# Mutating a minibinder against phosphopantetheine adenylyltransferase

The target is phosphopantetheine adenylyltransferase from Bacteroidota.

Target sequence: MQRIAVFPGSFDPITKGHYDVICRAAELFDHIIVAVGVNSNKTYMFSLEQRMEWIRKTFEKRSNISVDSYEGLTVNYCKKVNARFILRGLRNPADFEFEKAVAQTNRKLMPELDTVFLLTSSGHSYISSSIVRDVIRNGGDYTLLVPDAVRI

Starting binder sequence: MRFELTFEFSDGVEVTIPFINIDPDSFAVIVNETAEGVDISIELDEDGNLRFVNTNANGERLVATFDPREERIARSEVTSDGRIRLRRLR

Computed backbone of the complex, before any changes:
């Protein structure tokens, strides 16, 4: 059975933190879908089209990584694409408690779904989309925090 | 390398946490089941070791710190009847 992992997020925008997690996990799975979750009640800094294009460009040389968008529950998307894994990066212990609760809920909805947490001690783990957006709003050099494809 | 850490509390309850030592500064941890009433906490410490803290409903706390360079438990904290086991897979 092909090991397909879904890496969900808003990616507003994709960061070096996301990039690092996805690249380190690429050898653990046959395929990773970078899945942009769409919520009509949420305001994003960048359009869905722009966010997906940045992801596509970032991973264009990796044949086992693709980008998609979805609405609704991540579990239902996983069922649709036959993914039995959700991949999450962890930056700190507080993230783990929240992510653990989400993972437990998802397993109640889809018992065959495993959540894989990737932890890293250095590099870009601290870089979140909200940090990047804050740097952009304040005129800072955001290019230090995102993959090369991400240029406004 | 793939590993399993098993935490056996004094009441006989066991928690097994599979994880992968990817490289010296990163791990993949799979959390697909937990024992009812056991709180699991996982973090990287300042030395880059993977630290597991498991606390049961009675307040018994079992702690293991895994050294990714030596691939062994560097430190552990257990009660008199608690046990922690590391198993290498593959």
């Amino acid at each position: 059975m092909q090991r397909i992992a879904v890496f969900p997020g808003s990616f507003d925008p994709i960061t070096k933190g996301h990039y690092d997690v996805i690249c380190r996990a690429a050898e653990l799975f046959d395929h990773i879908i970078v899945a942009v979750g769409v919520n009509s009640n949420k305001t994003y800094m960048f359009s869905l089209e722009q966010r997906m294009e940045w992801i596509r460009k970032t991973f264009e040389k990796r044949s086992n990584i693709s980008v998609d968008s979805y609405e609704g529950l991540t579990v239902n998307y996983c069922k649709k694409v036959n993914a039995r894994f959700i991949l999450r990066g962890l930056r700190n212990p507080a993230d783990f408690e929240f992510e653990k609760a989400v993972a437990q809920t998802n397993r109640k909805l889809m018992p065959e779904l495993d959540t894989v947490f990737l932890l890293t001690s250095s590099g870009h783990s601290y870089i979140s989309s909200s940090i990047v957006r804050d740097v952009i709003r304040n005129g800072g050099d955001y290019t230090l925090l995102v993959p090369d494809a991400v240029r406004i | 390398m793939r590993f399993e850490l098993t935490f056996e509390f004094s009441d006989g309850v066991e928690v097994t946490i599979p994880f992968i030592n990817i490289d010296p500064d990163s791990f993949a941890v799979i959390v697909n089941e937990t024992a009812e009433g056991v709180d699991i906490s996982i973090e990287l410490d300042e030395d880059g070791n993977l630290r597991f803290v498991n606390t049961n409903a009675n307040g018994e706390r079992l702690v293991a710190t895994f050294d990714p360079r030596e691939e062994r438990i560097a430190r552990s904290e257990v009660t008199s009847d608690g046990r922690i086991r590391l198993r290498r897979l593959r």

All structures and binding effects described here are computed predictions, not laboratory measurements.

## 1. D25E

The binder's loop residue Asp25 forms a salt bridge with target Arg24 and hydrogen bonds with Thr120, Ser121 and Ser122. What does lengthening it to glutamate do?

Prediction: The mutant scores above the start and becomes the working design. Glu25 keeps the salt bridge and the backbone bonds to Thr120 and Ser121, but loses Ser122. Its longer side chain may reach the arginine more comfortably.

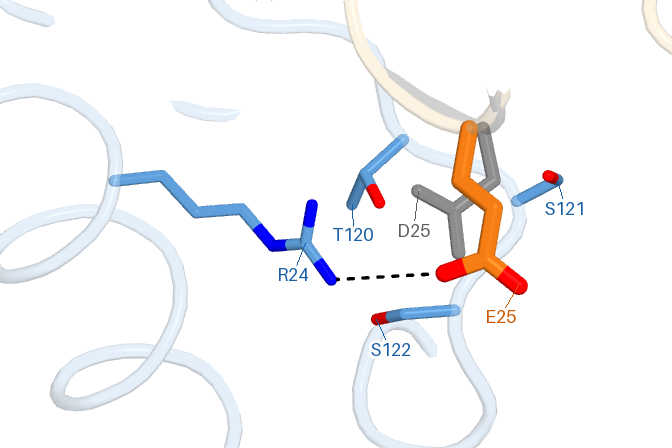
D25E with target Arg24, Thr120, Ser121 and Ser122, showing the old side chain in gray, the new in orange and the target in blue. Each close-up shows one of several predicted models, with close polar atoms joined by dashes; only those that persist from model to model count as bonds in the text.

## 2. I30L

Ile30, in the binder's third strand, rests against target Asp114. How does its isomer leucine compare?

Prediction: The mutation is predicted to be neutral, so Ile30 stays. Leu30 also meets Asp114. Elsewhere, binder Glu33 gains a salt bridge with target Arg107, and binder Ile22 leaves target Leu118. Either branching pattern seems acceptable here.

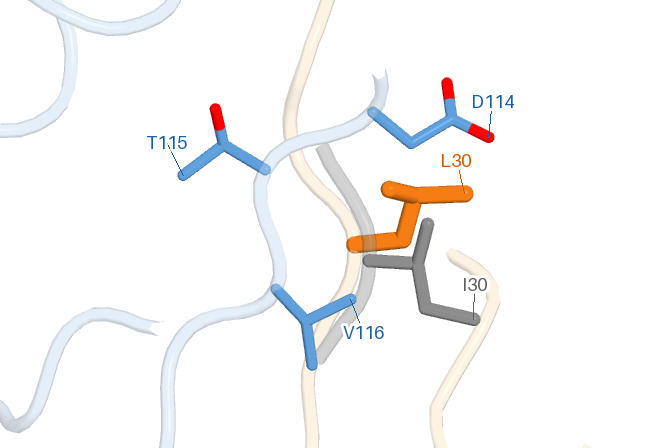
I30L with target Asp114, Thr115 and Val116.

## 3. L44I

In the binder's fourth strand, Leu44 lies against target Leu119, Thr120 and Ser121. What happens with isoleucine?

Prediction: L44I is expected to help and is kept. Ile44 touches the same residues. Binder Thr34, Val38 and Ile40 gain hydrogen bonds to target Gln104, Lys100 and Glu97, respectively, while binder Asp39 and Ile40 lose their links to Lys100. Isoleucine favors strands and may reseat this one.

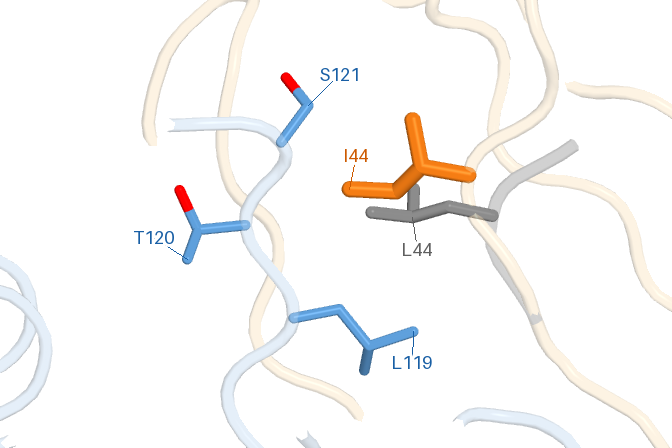
L44I with target Leu119, Thr120 and Ser121.

## 4. N32V

The binder's loop residue Asn32 touches target Asp114. Does a nonpolar valine make a difference?

Prediction: The mutant scores about level with the working design and is set aside. Val32 only grazes target Gln104 and Arg107, suggesting that the Asp114 contact contributes little.

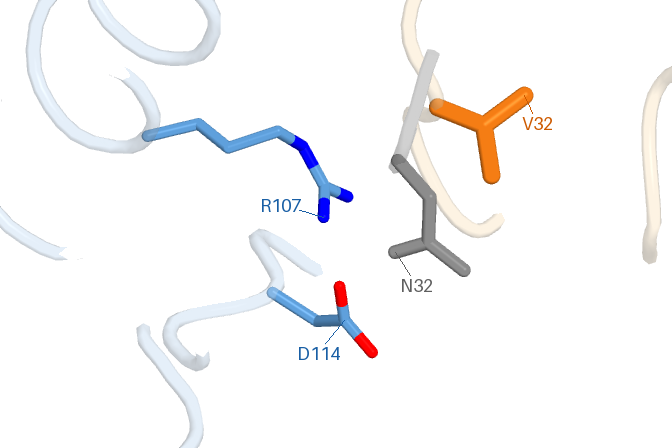
N32V with target Arg107 and Asp114.

## 5. I42P

Ile42, in the binder's fourth strand, sits against target Phe96. What is the effect of proline?

Prediction: This is a better predicted binder, and Pro42 is carried forward. It touches both Phe96 and Leu119 of the target, although binder Ser26 loses its hydrogen bond to target Arg24. Proline often disrupts strands, but here its ring may fit the hydrophobic patch and stiffen the backbone.

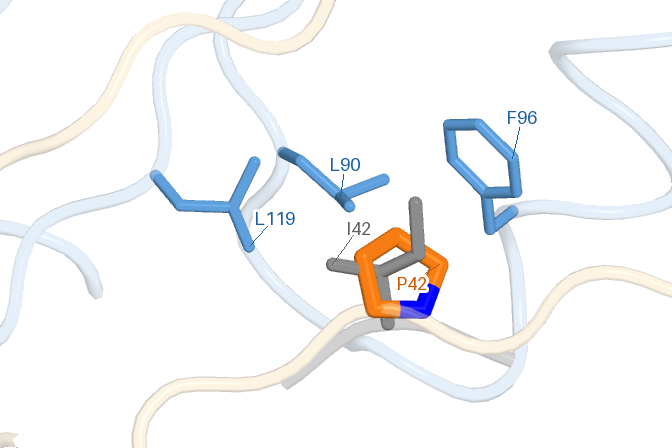
I42P with target Leu90, Phe96 and Leu119.

## 6. I40Q

Binder Ile40, also in the fourth strand, contacts target Phe96 and makes a backbone hydrogen bond with Glu97. How does polar glutamine fare?

Prediction: It scores far below the working design and is dropped. Gln40 retains both contacts, but binder Glu25 and Asn32 lose backbone hydrogen bonds to target Ser121 and Arg107, while Ser26 regains target Arg24. An amide is probably a poorer neighbor for the aromatic ring.

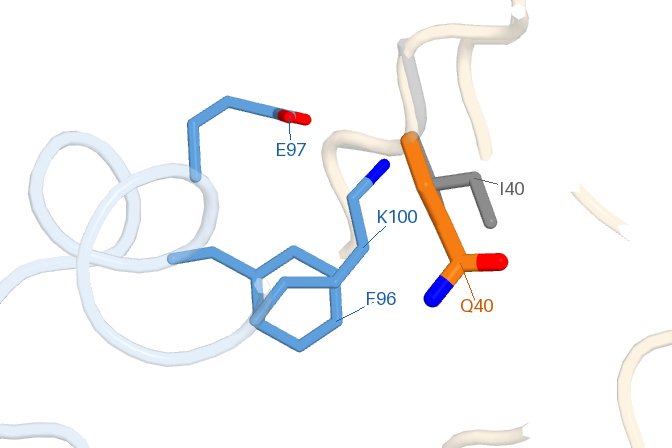
I40Q with target Phe96, Glu97 and Lys100.

## 7. D39K

Asp39, in the binder's fourth strand, lies against target Glu97, which is also negative. What does reversing the binder's charge do?

Prediction: Little change is expected, and Asp39 remains. Lys39 touches Glu97 without forming a salt bridge, and binder Ile30 loses contact with target Val116. The repulsion may cost little to begin with.

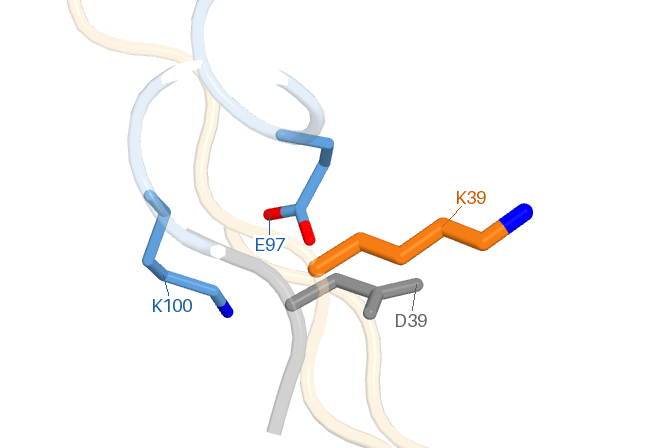
D39K with target Glu97 and Lys100.

## 8. F27W and N32M

Binder Phe27, in the third strand, pairs its backbone with target Leu119, and loop residue Asn32 now has a backbone hydrogen bond with target Arg107. What if they become tryptophan and methionine?

Prediction: The pair is predicted to be strongly deleterious and is discarded. Trp27 keeps the pairing, but Met32 only brushes Arg107. Binder Ile22, Glu25 and Ser26 lose contacts with target Leu118, Ser121 and Thr120, respectively. Tryptophan's bulk could displace its neighbors, though neither mutation can be singled out.

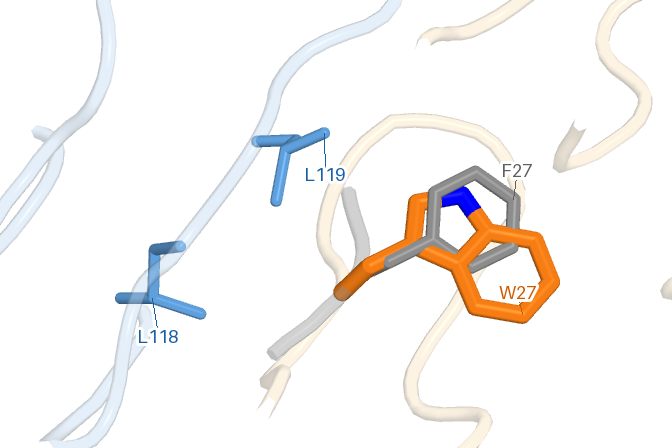
F27W with target Leu118 and Leu119.

## 9. F27Q and V31T

Along the binder's third strand, Phe27 pairs with target Leu119, while Val31 pairs with target Thr115 and nestles among Phe96, Ala103 and Phe117. What follows from making both polar?

Prediction: The mutant is a much poorer predicted binder and is not kept. It has no reliable placement on the target, so its contacts cannot be read. Lost hydrophobicity at either or both positions may undermine the pairing strand.

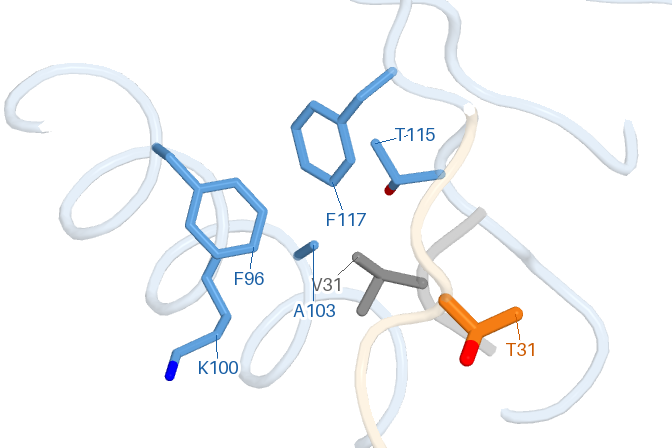
V31T with target Phe96, Lys100, Ala103, Thr115 and Phe117.

## 10. F27L

Binder Phe27 meets target Leu119 through its backbone. How does a smaller, still hydrophobic leucine perform?

Prediction: F27L is expected to hurt, so Phe27 stays. The backbone bond survives, and the contacts do not explain the decline. The ring may support the binder's own fold.

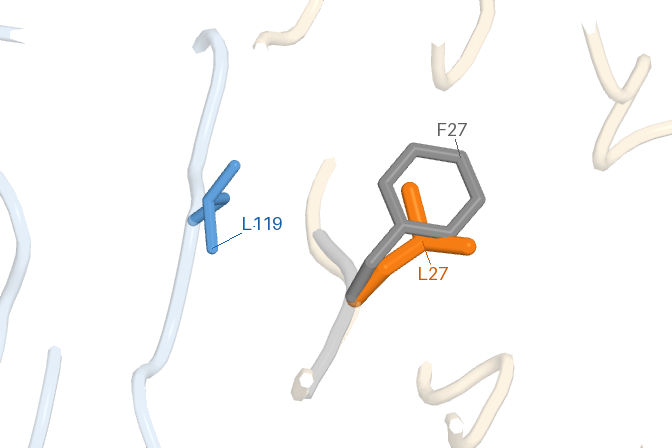
F27L with target Leu119.

## 11. P42A

Binder Pro42 lies against target Phe96 and Leu119. What happens when alanine takes its place?

Prediction: The mutant scores below the working design, which keeps proline. Ala42 reaches only Phe96. Binder Val31 and Asp39 lose packing against target Phe96 and Glu97, although Ser26 regains target Arg24. A methyl group probably fills this patch less well than the ring.

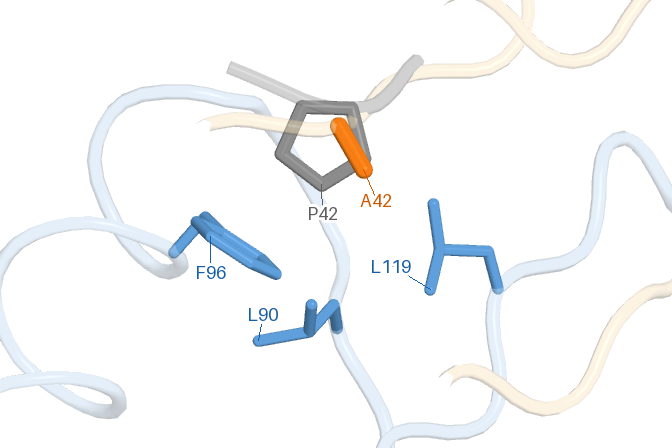
P42A with target Leu90, Phe96 and Leu119.

## 12. V31F

Binder Val31 touches target Phe96, Ala103 and Phe117 and pairs with Thr115. What does the larger phenylalanine do?

Prediction: The mutation is predicted to be neutral and is not adopted. Phe31 trades Phe96 for target Lys100 and Gln104, keeping its other partners, while neighboring binder contacts rearrange. The site appears to accommodate extra bulk without rewarding it.

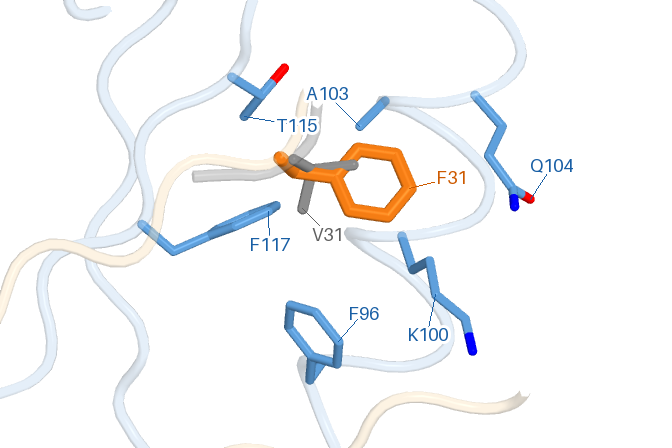
V31F with target Phe96, Lys100, Ala103, Gln104, Thr115 and Phe117.

## 13. I22V and D39T

Ile22, in the binder's second strand, contacts target Leu28 and Leu118, and binder Asp39 sits beside target Glu97. How do valine and threonine fare together?

Prediction: The pair is predicted to be beneficial, and both enter the working design. Val22 retains only Leu28, while Thr39 touches Glu97 without charge repulsion. Threonine also suits strands, which could explain the contrast with D39K, but the gain cannot be assigned to either mutation.

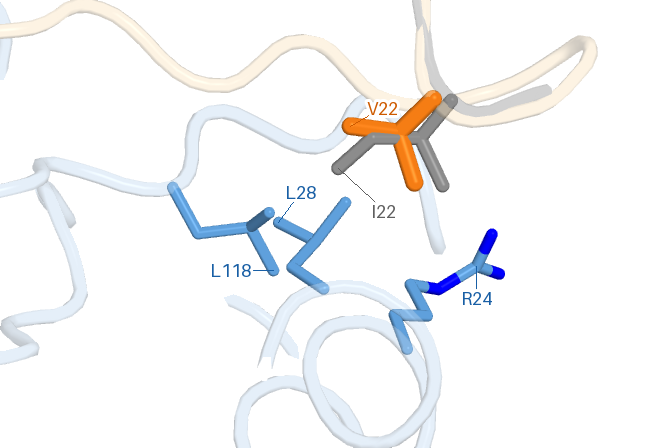
I22V with target Arg24, Leu28 and Leu118.

## 14. T34I and V38S

The binder's loop residue Thr34 hydrogen-bonds to target Gln104, and its Val38 makes a backbone bond with target Lys100. What if they become isoleucine and serine?

Prediction: The mutant scores far below the working design and is rejected. No dependable bound arrangement emerges. Removing a hydroxyl at one position and hydrophobic bulk at the other might unsettle the loop.

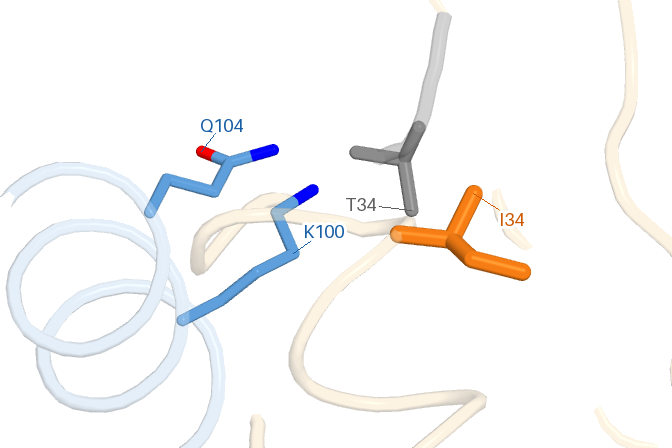
T34I, laid onto the earlier design's pose, with target Lys100 and Gln104.

## 15. T34D

What happens if binder Thr34, hydrogen-bonded to target Gln104, becomes aspartate?

Prediction: Predicted binding is about the same, so Thr34 stays. Asp34 touches Gln104 without that bond. Binder Glu33 gains a backbone bond to Gln104 and binder Val31 reaches target Lys100, which may compensate.

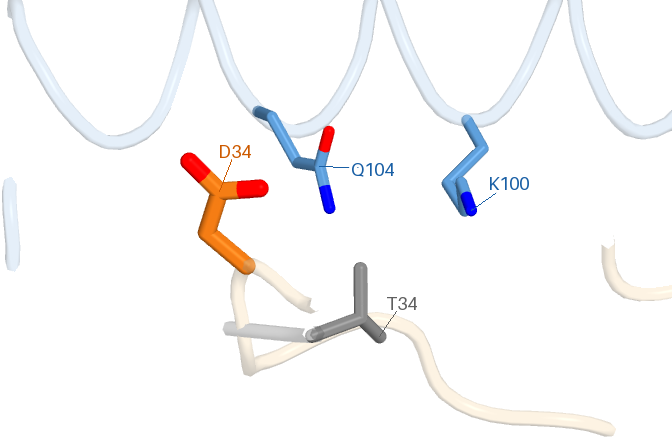
T34D with target Lys100 and Gln104.

## 16. V38I

Binder Val38 has a backbone hydrogen bond with target Lys100. Does isoleucine's extra carbon matter?

Prediction: It is expected neither to help nor to hurt, and valine remains. Ile38 makes the same bond, and its added bulk apparently finds nothing new on the target.

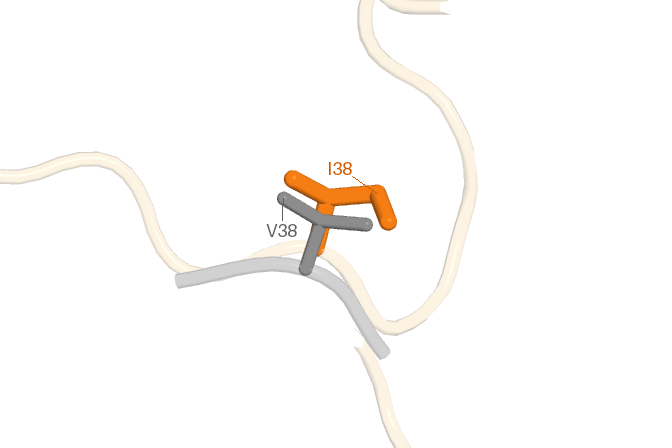
V38I, with no target residue near enough to draw.

## 17. D47N

The binder's loop residue Asp47 has no consistent contact with the target. What does removing its charge do?

Prediction: The mutant scores alongside the working design, which is unchanged. Asn47 also lacks a lasting partner, probably explaining the indifference, although binder Val29 loses contact with target Phe96.

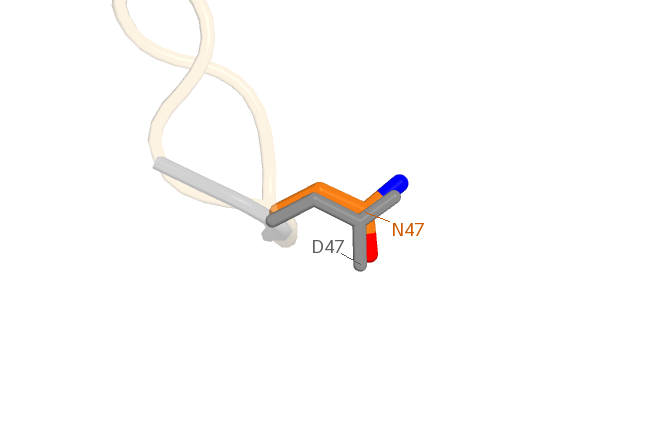
D47N, with no target residue near enough to draw.

## What does this target want from a binder?

The best design carries I22V, D25E, D39T, I42P and L44I. It is a far better predicted binder than the start, with a confidently modelled interface.

Final sequence: MRFELTFEFSDGVEVTIPFINVDPESFAVIVNETAEGVTISPEIDEDGNLRFVNTNANGERLVATFDPREERIARSEVTSDGRIRLRRLR

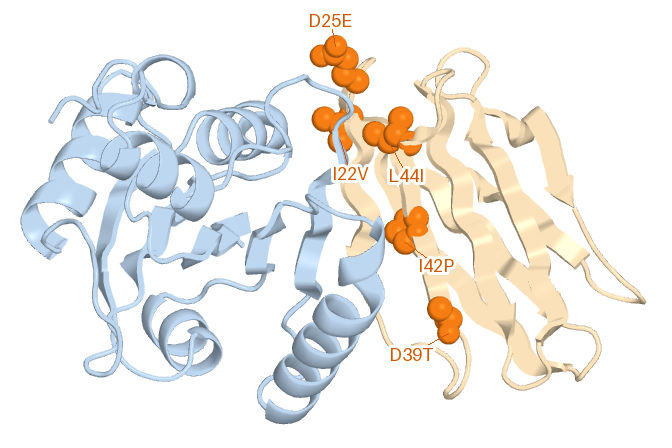
The final complex, with the target pale blue, the binder pale orange and side chains that differ from the start as orange spheres.

The predictions favor a binder strand whose residues 27, 29 and 31 pair backbones with target Leu119, Phe117 and Thr115. Phenylalanine is preferred at binder position 27, and either valine or phenylalanine serves at 31. Around target Phe96 they favor nonpolar binder side chains, notably Ile40 and Pro42, with Ile44 against target residues 119 to 121.

At the edges, binder Glu25 is favored over aspartate opposite target Arg24. Binder Val22 against target Leu28 and uncharged Thr39 beside target Glu97 are favored as a pair. The single mutations tried at binder positions 30, 32, 34, 38 and 47 make little difference.

The predictions argue against glutamine at binder position 40, alanine at 42 and leucine at 27. They also strongly disfavor F27W with N32M, F27Q with V31T, and T34I with V38S.